Student: The target is DNA-directed RNA polymerase subunit Rpo11 from Natronomonas pharaonis.

Target sequence: MDLRVIENLETELAIEIEGEDHTFMNVLKGALLELDGVTAATYDVNPEQSGGQTEPIVTIKTDGSIDPLDALEQGASRVRDKTDAFEEAFEAAA

Starting minibinder: SNASLKHVKESLLSMKGGMEIMSKIGVVHTKLIIKYAKEGDKEKVAATLALLETFRDWLGEEATEEVVEEAKAAQ

In silico complex, binder last:
């Protein structure tokens, strides 16, 4: 997994996440939209209109209360916390 | 911003690791549903299905279908 910054503005980030798929990007999008200060989160797995193999891109917009790069880190951490909670619930039920 | 690209990458890799663990648990749960259904244990089927529904809510329908198909093939 390599990261490539496409656009990094005060309230907007577009970043490429190499080697990931629709499932990863969709879970990340969902977690980003749960964060306070995130106003939009979208991803593009680069549909046919680009004409080449390109890696998935996530675009994050904020209201200015959170930096988009910080939001990305928090979104990823939020997913990990959810998967840890799920693993803990499984162990308790087993 | 306090986040660096290195810290963001570490968090995304941690997220991927958690999703992989959750997928493995999903396969185990699906095998248990099949087992309990064959035994006629409706209470355990219902309890185990609730956990699989959490999997679907977080990881989506496509990932859930892959886990279900893997568990069926292992039977």
């Amino acid at each position: 997994m390599d990261l490539r910054v496409i656009e990094n503005l005060e309230t907007e980030l577009a970043i490429e996440i190499e080697g990931e798929d629709h499932t990863f990007m969709n879970v990340l999008k969902g977690a980003l939209l749960e964060l306070d200060g995130v106003t939009a989160a979208t991803y593009d797995v680069n549909p046919e209109q680009s004409g080449g193999q390109t890696e998935p891109i996530v675009t994050i917009k904020t209201d200015g209360s959170i930096d988009p790069l910080d939001a990305l880190e928090q979104g990823a951490s939020r997913v990990r916390d959810k998967t840890d909670a799920f693993e803990e619930a499984f162990e308790a039920a087993a | 911003s306090n986040a660096s690209l290195k810290h963001v990458k570490e968090s995304l890799l941690s997220m991927k690791g958690g999703m992989e663990i959750m997928s493995k648990i999903g396969v185990v749960h699906t095998k248990l549903i099949i087992k309990y259904a064959k035994e006629g244990d409706k209470e355990k089927v219902a309890a185990t299905l609730a956990l699989l529904e959490t999997f679907r809510d977080w990881l989506g329908e496509e990932a859930t279908e892959e886990v279900v198909e893997e568990a069926k093939a292992a039977q």

Tutor: The structures and binding changes discussed here are computed predictions, not experimental observations.

Student: Do the binder mutations p.Leu5Phe, p.Leu12Val and p.Met15Leu undermine the starting design, our first template?

Tutor: Yes, severely, in the prediction. The binder's Leu12 and Met15 share a hydrophobic patch around target Phe24 and Leu28, while its Leu5 meets target Val5 and Leu69. The variant cannot be placed reliably, which suggests that shape matters here as well as hydrophobicity.

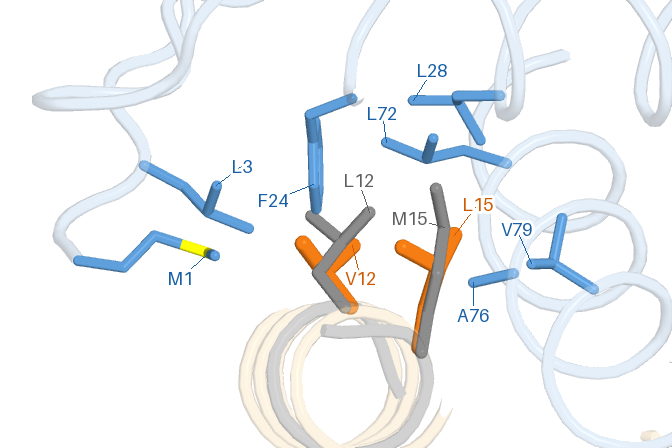
Binder p.Leu12Val and p.Met15Leu near target Phe24 and Leu28, with old side chains gray, new ones orange and target residues blue. The close-ups each come from a single predicted structure, whose polar contacts are dashed; the description keeps to bonds found in a majority of the models.

Student: Are p.Gly18Leu, p.Met19Val and p.Leu51Asp likely to reinforce the interaction?

Tutor: No, they likely undermine it badly, and no dependable pose emerges. Valine may not reach target Thr23, Phe24 and Val27 as methionine does, and aspartate would put a charge near target Phe86.

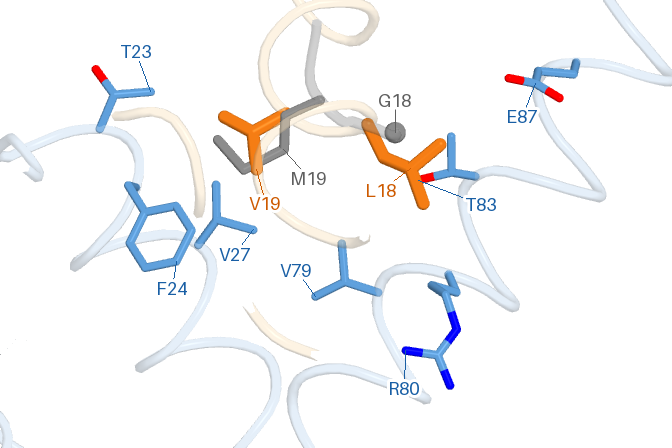
Binder p.Met19Val and p.Gly18Leu near target Phe24, Val27 and Thr83.

Student: Is the variant with p.Ala3Lys, p.Ser11Lys and p.Met15Ala stronger or weaker than the template?

Tutor: Probably weaker, as modelled. Binder Ala15 keeps target Ala76 and Val79 but falls short of Phe24, Val27 and Leu28. The binder's backbone at position 3 also loses its hydrogen bond to target Asp70.

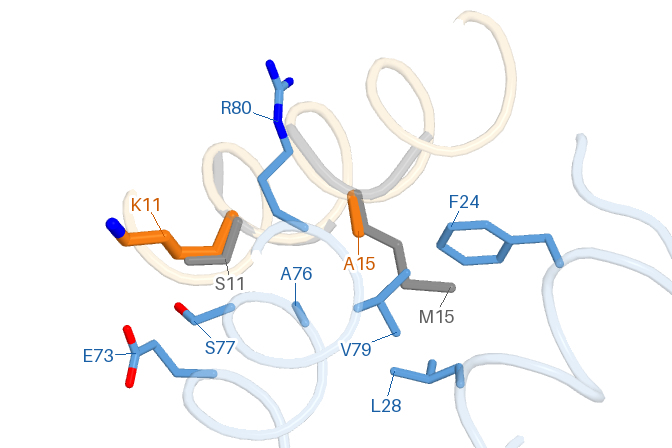
Binder p.Met15Ala and p.Ser11Lys near target Phe24, Glu73 and Ala76.

Student: Do p.Asn2Tyr and p.Lys16Tyr undermine what the template does well?

Tutor: Yes, the predicted loss is large. Binder Tyr16 hydrogen-bonds to target Glu20 but cannot form lysine's salt bridge, and binder Tyr2 finds no lasting partner. The pose shifts too, so the missing charge may be only part of the cause.

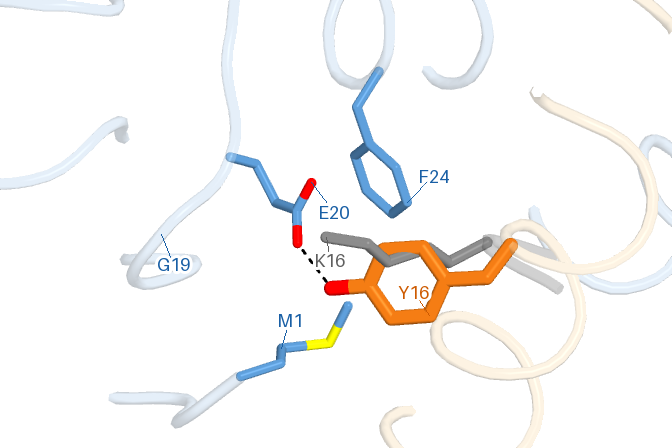
Binder p.Lys16Tyr near target Met1, Glu20 and Phe24.

Student: Is the interaction likely to be reinforced by p.Ala3Lys and p.His7Glu?

Tutor: No, the prediction leans toward weakening. Binder Lys3 loses alanine's contact with target Leu69, and the new glutamate sits near target Glu73, where like charges may repel.

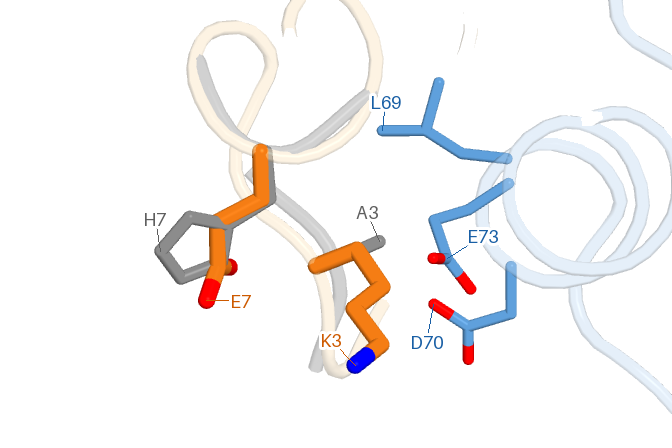
Binder p.Ala3Lys and p.His7Glu near target Leu69, Asp70 and Glu73.

Student: Do p.Leu12Trp and p.Ile25Tyr make a stronger or weaker binder?

Tutor: Much weaker, by prediction. The new side chains hydrogen-bond to target Glu20 and Glu91 respectively, but binder position 25 leaves target Phe86, and binder Met15 leaves target Val27. The bulky rings plausibly disturb a close nonpolar fit.

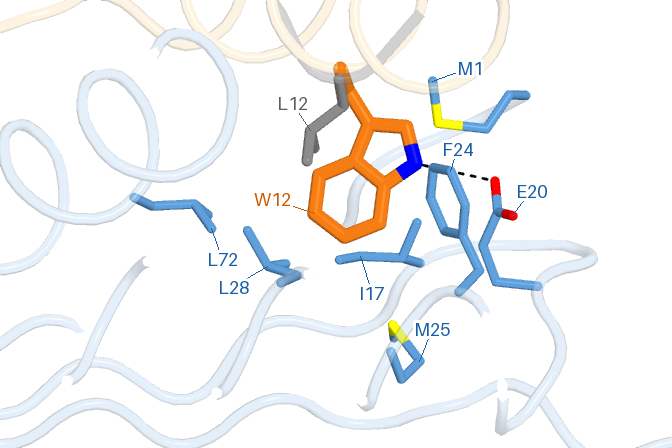
Binder p.Leu12Trp near target Ile17, Glu20 and Phe24.

Student: Do p.Ala3Lys and p.Trp58Phe undermine the template?

Tutor: No, they are predicted to build on it, and this becomes the template. Binder Trp58 rests only against target Lys82, whereas phenylalanine also reaches Val27, Val79 and Thr83. Binder Lys3 makes no persistent contact. The smaller ring may fit this largely nonpolar site better, though the round does not isolate it.

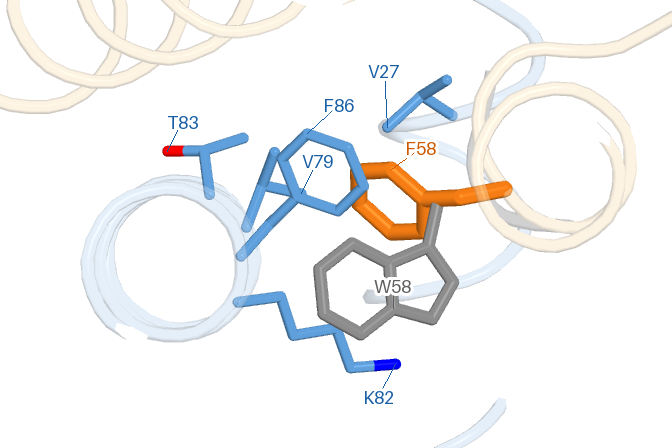
Binder p.Trp58Phe near target Val27, Val79 and Lys82.

Student: Are p.Ile21Arg, p.Ile25Asn and p.Glu62Lys likely to reinforce binding?

Tutor: No, it is expected to stay about the same, so the template stands. Binder Arg21 gains a salt bridge to target Glu87, while binder Asn25 gives up target Phe86 and Glu87, perhaps cancelling the gain. Binder Lys62 has no regular partner.

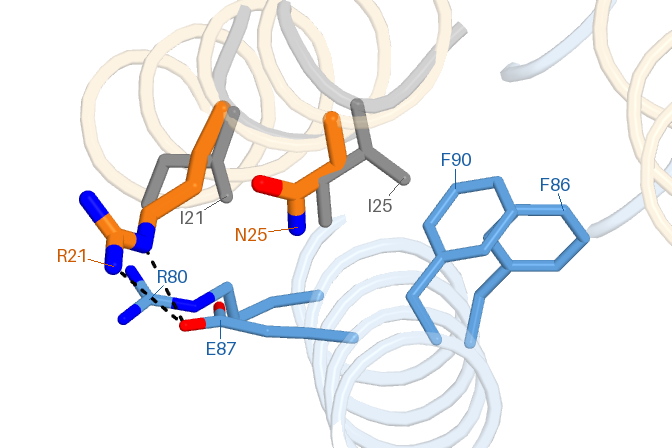
Binder p.Ile25Asn and p.Ile21Arg near target Phe86, Glu87 and Phe90.

Student: Is the variant with p.Leu13Lys and p.Thr48Phe stronger or weaker?

Tutor: Weaker, as computed. Binder Phe48 gains target Phe90, Ala93 and Ala94, but binder Lys13 only grazes target Met1, which leucine lies against. Binder Ser14 also loses a hydrogen bond to target Arg80. The added surface apparently fails to compensate.

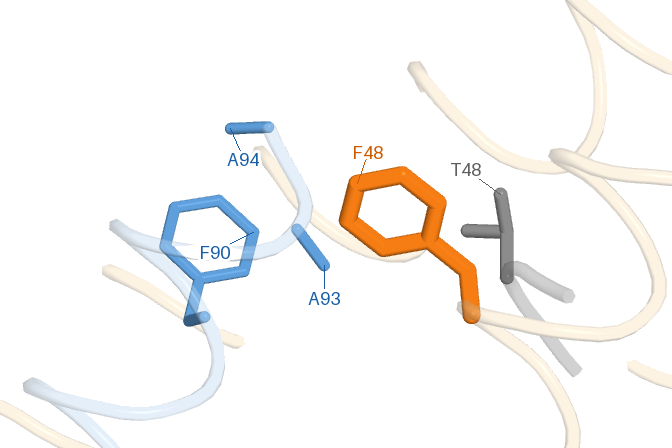
Binder p.Thr48Phe near target Phe90, Ala93 and Ala94, with the old binder overlaid on the new pose.

Student: Do p.Met15Ala, p.Ile21Lys and p.His29Gly undermine the template?

Tutor: No, they improve predicted binding, and all three are carried forward. Binder Lys21 adds a salt bridge to target Glu87, and binder Val28 and Leu51 pick up target Phe90 and Ala89 respectively. These gains may outweigh alanine's shorter reach and the loss of histidine's packing against target Phe90.

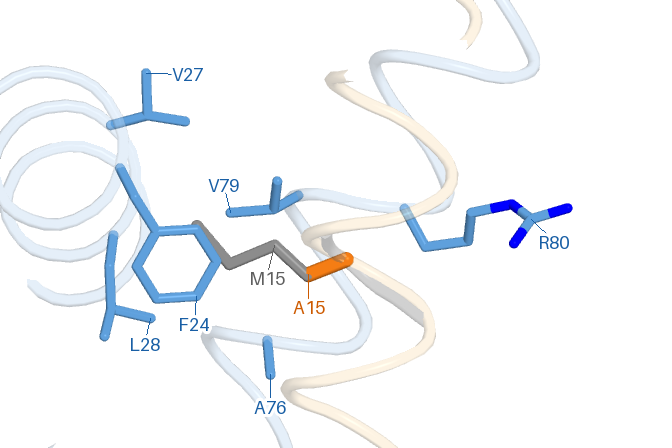
Binder p.Met15Ala near target Phe24, Ala76 and Val79.

Student: Are p.Ala15Met and p.Gly29Thr likely to reinforce the interaction?

Tutor: Yes, it is predicted to strengthen, giving a new template. Binder Met15 again reaches target Phe24, Val27 and Leu28. Binder Thr29 only brushes target Phe90, but may steady the helix better than flexible glycine. Either mutation could contribute.

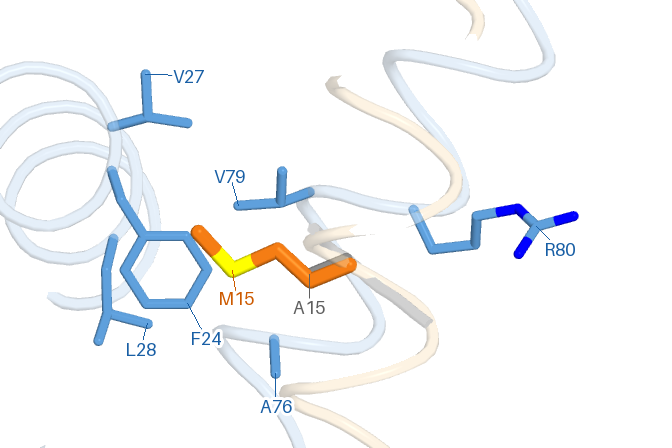
Binder p.Ala15Met near target Phe24, Val27 and Leu28.

Student: Do p.Lys9Phe and p.Ser11Trp give a stronger or weaker binder?

Tutor: Slightly weaker, in the model. Binder Phe9 cannot keep lysine's salt bridge to target Asp2 or its hydrogen bond to the target's Met1 backbone. Binder Trp11 hydrogen-bonds to target Glu73, which may soften the loss.

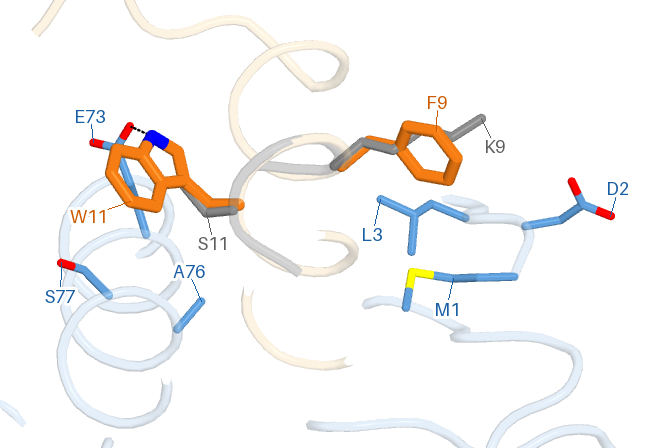
Binder p.Lys9Phe and p.Ser11Trp near target Met1, Asp2 and Glu73.

Student: Do p.Met15Ala and p.Glu43Lys undermine the template?

Tutor: No, the variant is predicted to keep pace, without replacing it. Binder Ala15 again loses target Phe24, Val27 and Leu28. Binder Lys43 makes no stable contact, though its neighbour Lys44 gains a hydrogen bond to the target's Ala93 backbone. The contacts do not fully explain the tie.

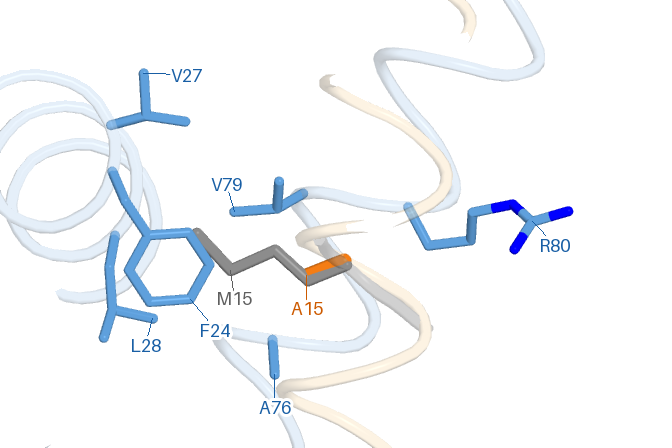
Binder p.Met15Ala near target Val27, Leu28 and Ala76.

Student: Is binding likely to be reinforced by p.Met15Ile and p.Leu51Val?

Tutor: No, it is expected to suffer greatly. Binder Ile15 loses target Val27 and Leu28, and binder Val51 trades target Ala93 for Phe86. Since alanine can be tolerated at position 15, lost reach seems an insufficient explanation. Both new residues branch near the backbone, which may suit these helices poorly.

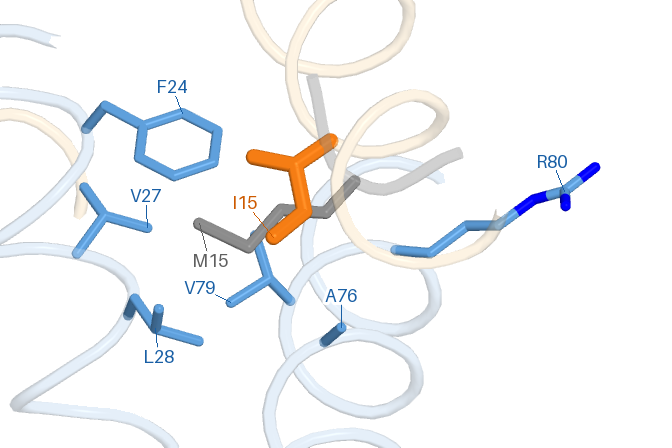
Binder p.Met15Ile near target Phe24, Val27 and Leu28.

Student: Is the variant with p.Leu12Gln, p.Lys16Met and p.Phe58Asp stronger or weaker?

Tutor: Far weaker in the prediction, with no trustworthy pose. Glutamine and aspartate would bring polar groups to the nonpolar surface around target Phe24 and Val27, and methionine has no charge to pair with target Glu20. Any of these could be responsible.

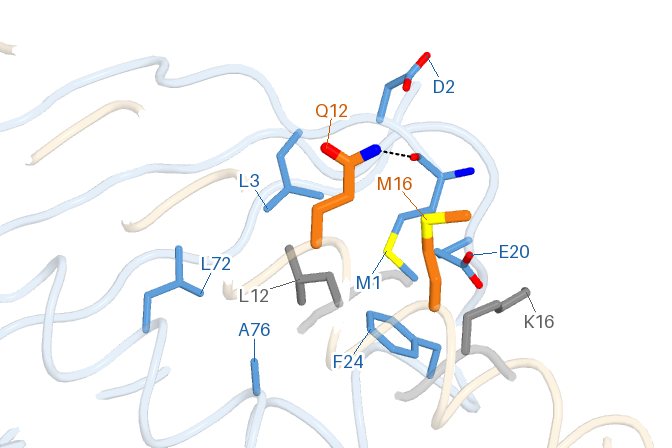
Binder p.Leu12Gln and p.Lys16Met near target Leu3, Glu20 and Phe24.

Student: Which design ranks best overall?

Tutor: The one carrying p.Ala3Lys, p.Ile21Lys, p.His29Thr and p.Trp58Phe, which is predicted to bind far better than the start.

Its sequence: SNKSLKHVKESLLSMKGGMEKMSKIGVVTTKLIIKYAKEGDKEKVAATLALLETFRDFLGEEATEEVVEEAKAAQ

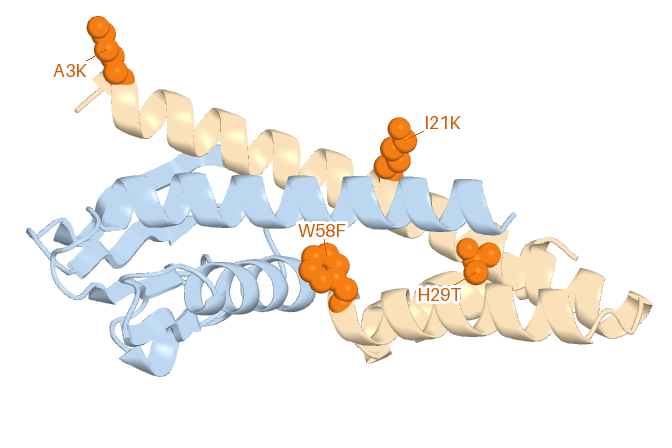
The final complex, with the target pale blue, the binder pale orange and side chains that differ from the start as orange spheres.

Student: What does this target want from a binder?

Tutor: The predictions favor a closely fitted hydrophobic face. Binder Leu12, Met15, Met19 and Phe58 cover the patch around target Phe24, Val27 and Leu28, although alanine can serve at position 15. Binder Met22, Ile25 and Leu51 extend that face toward target Phe86 and Phe90. Along its edges, binder Lys9, Lys16 and Lys21 pair with target Asp2, Glu20 and Glu87 respectively.

Because the mutations come in groups, advice on single positions is inference. Still, the predictions favor keeping those positive charges and avoiding a larger, smaller or polar replacement for binder Leu12, leucine or isoleucine at position 15, and aspartate at 51 or 58.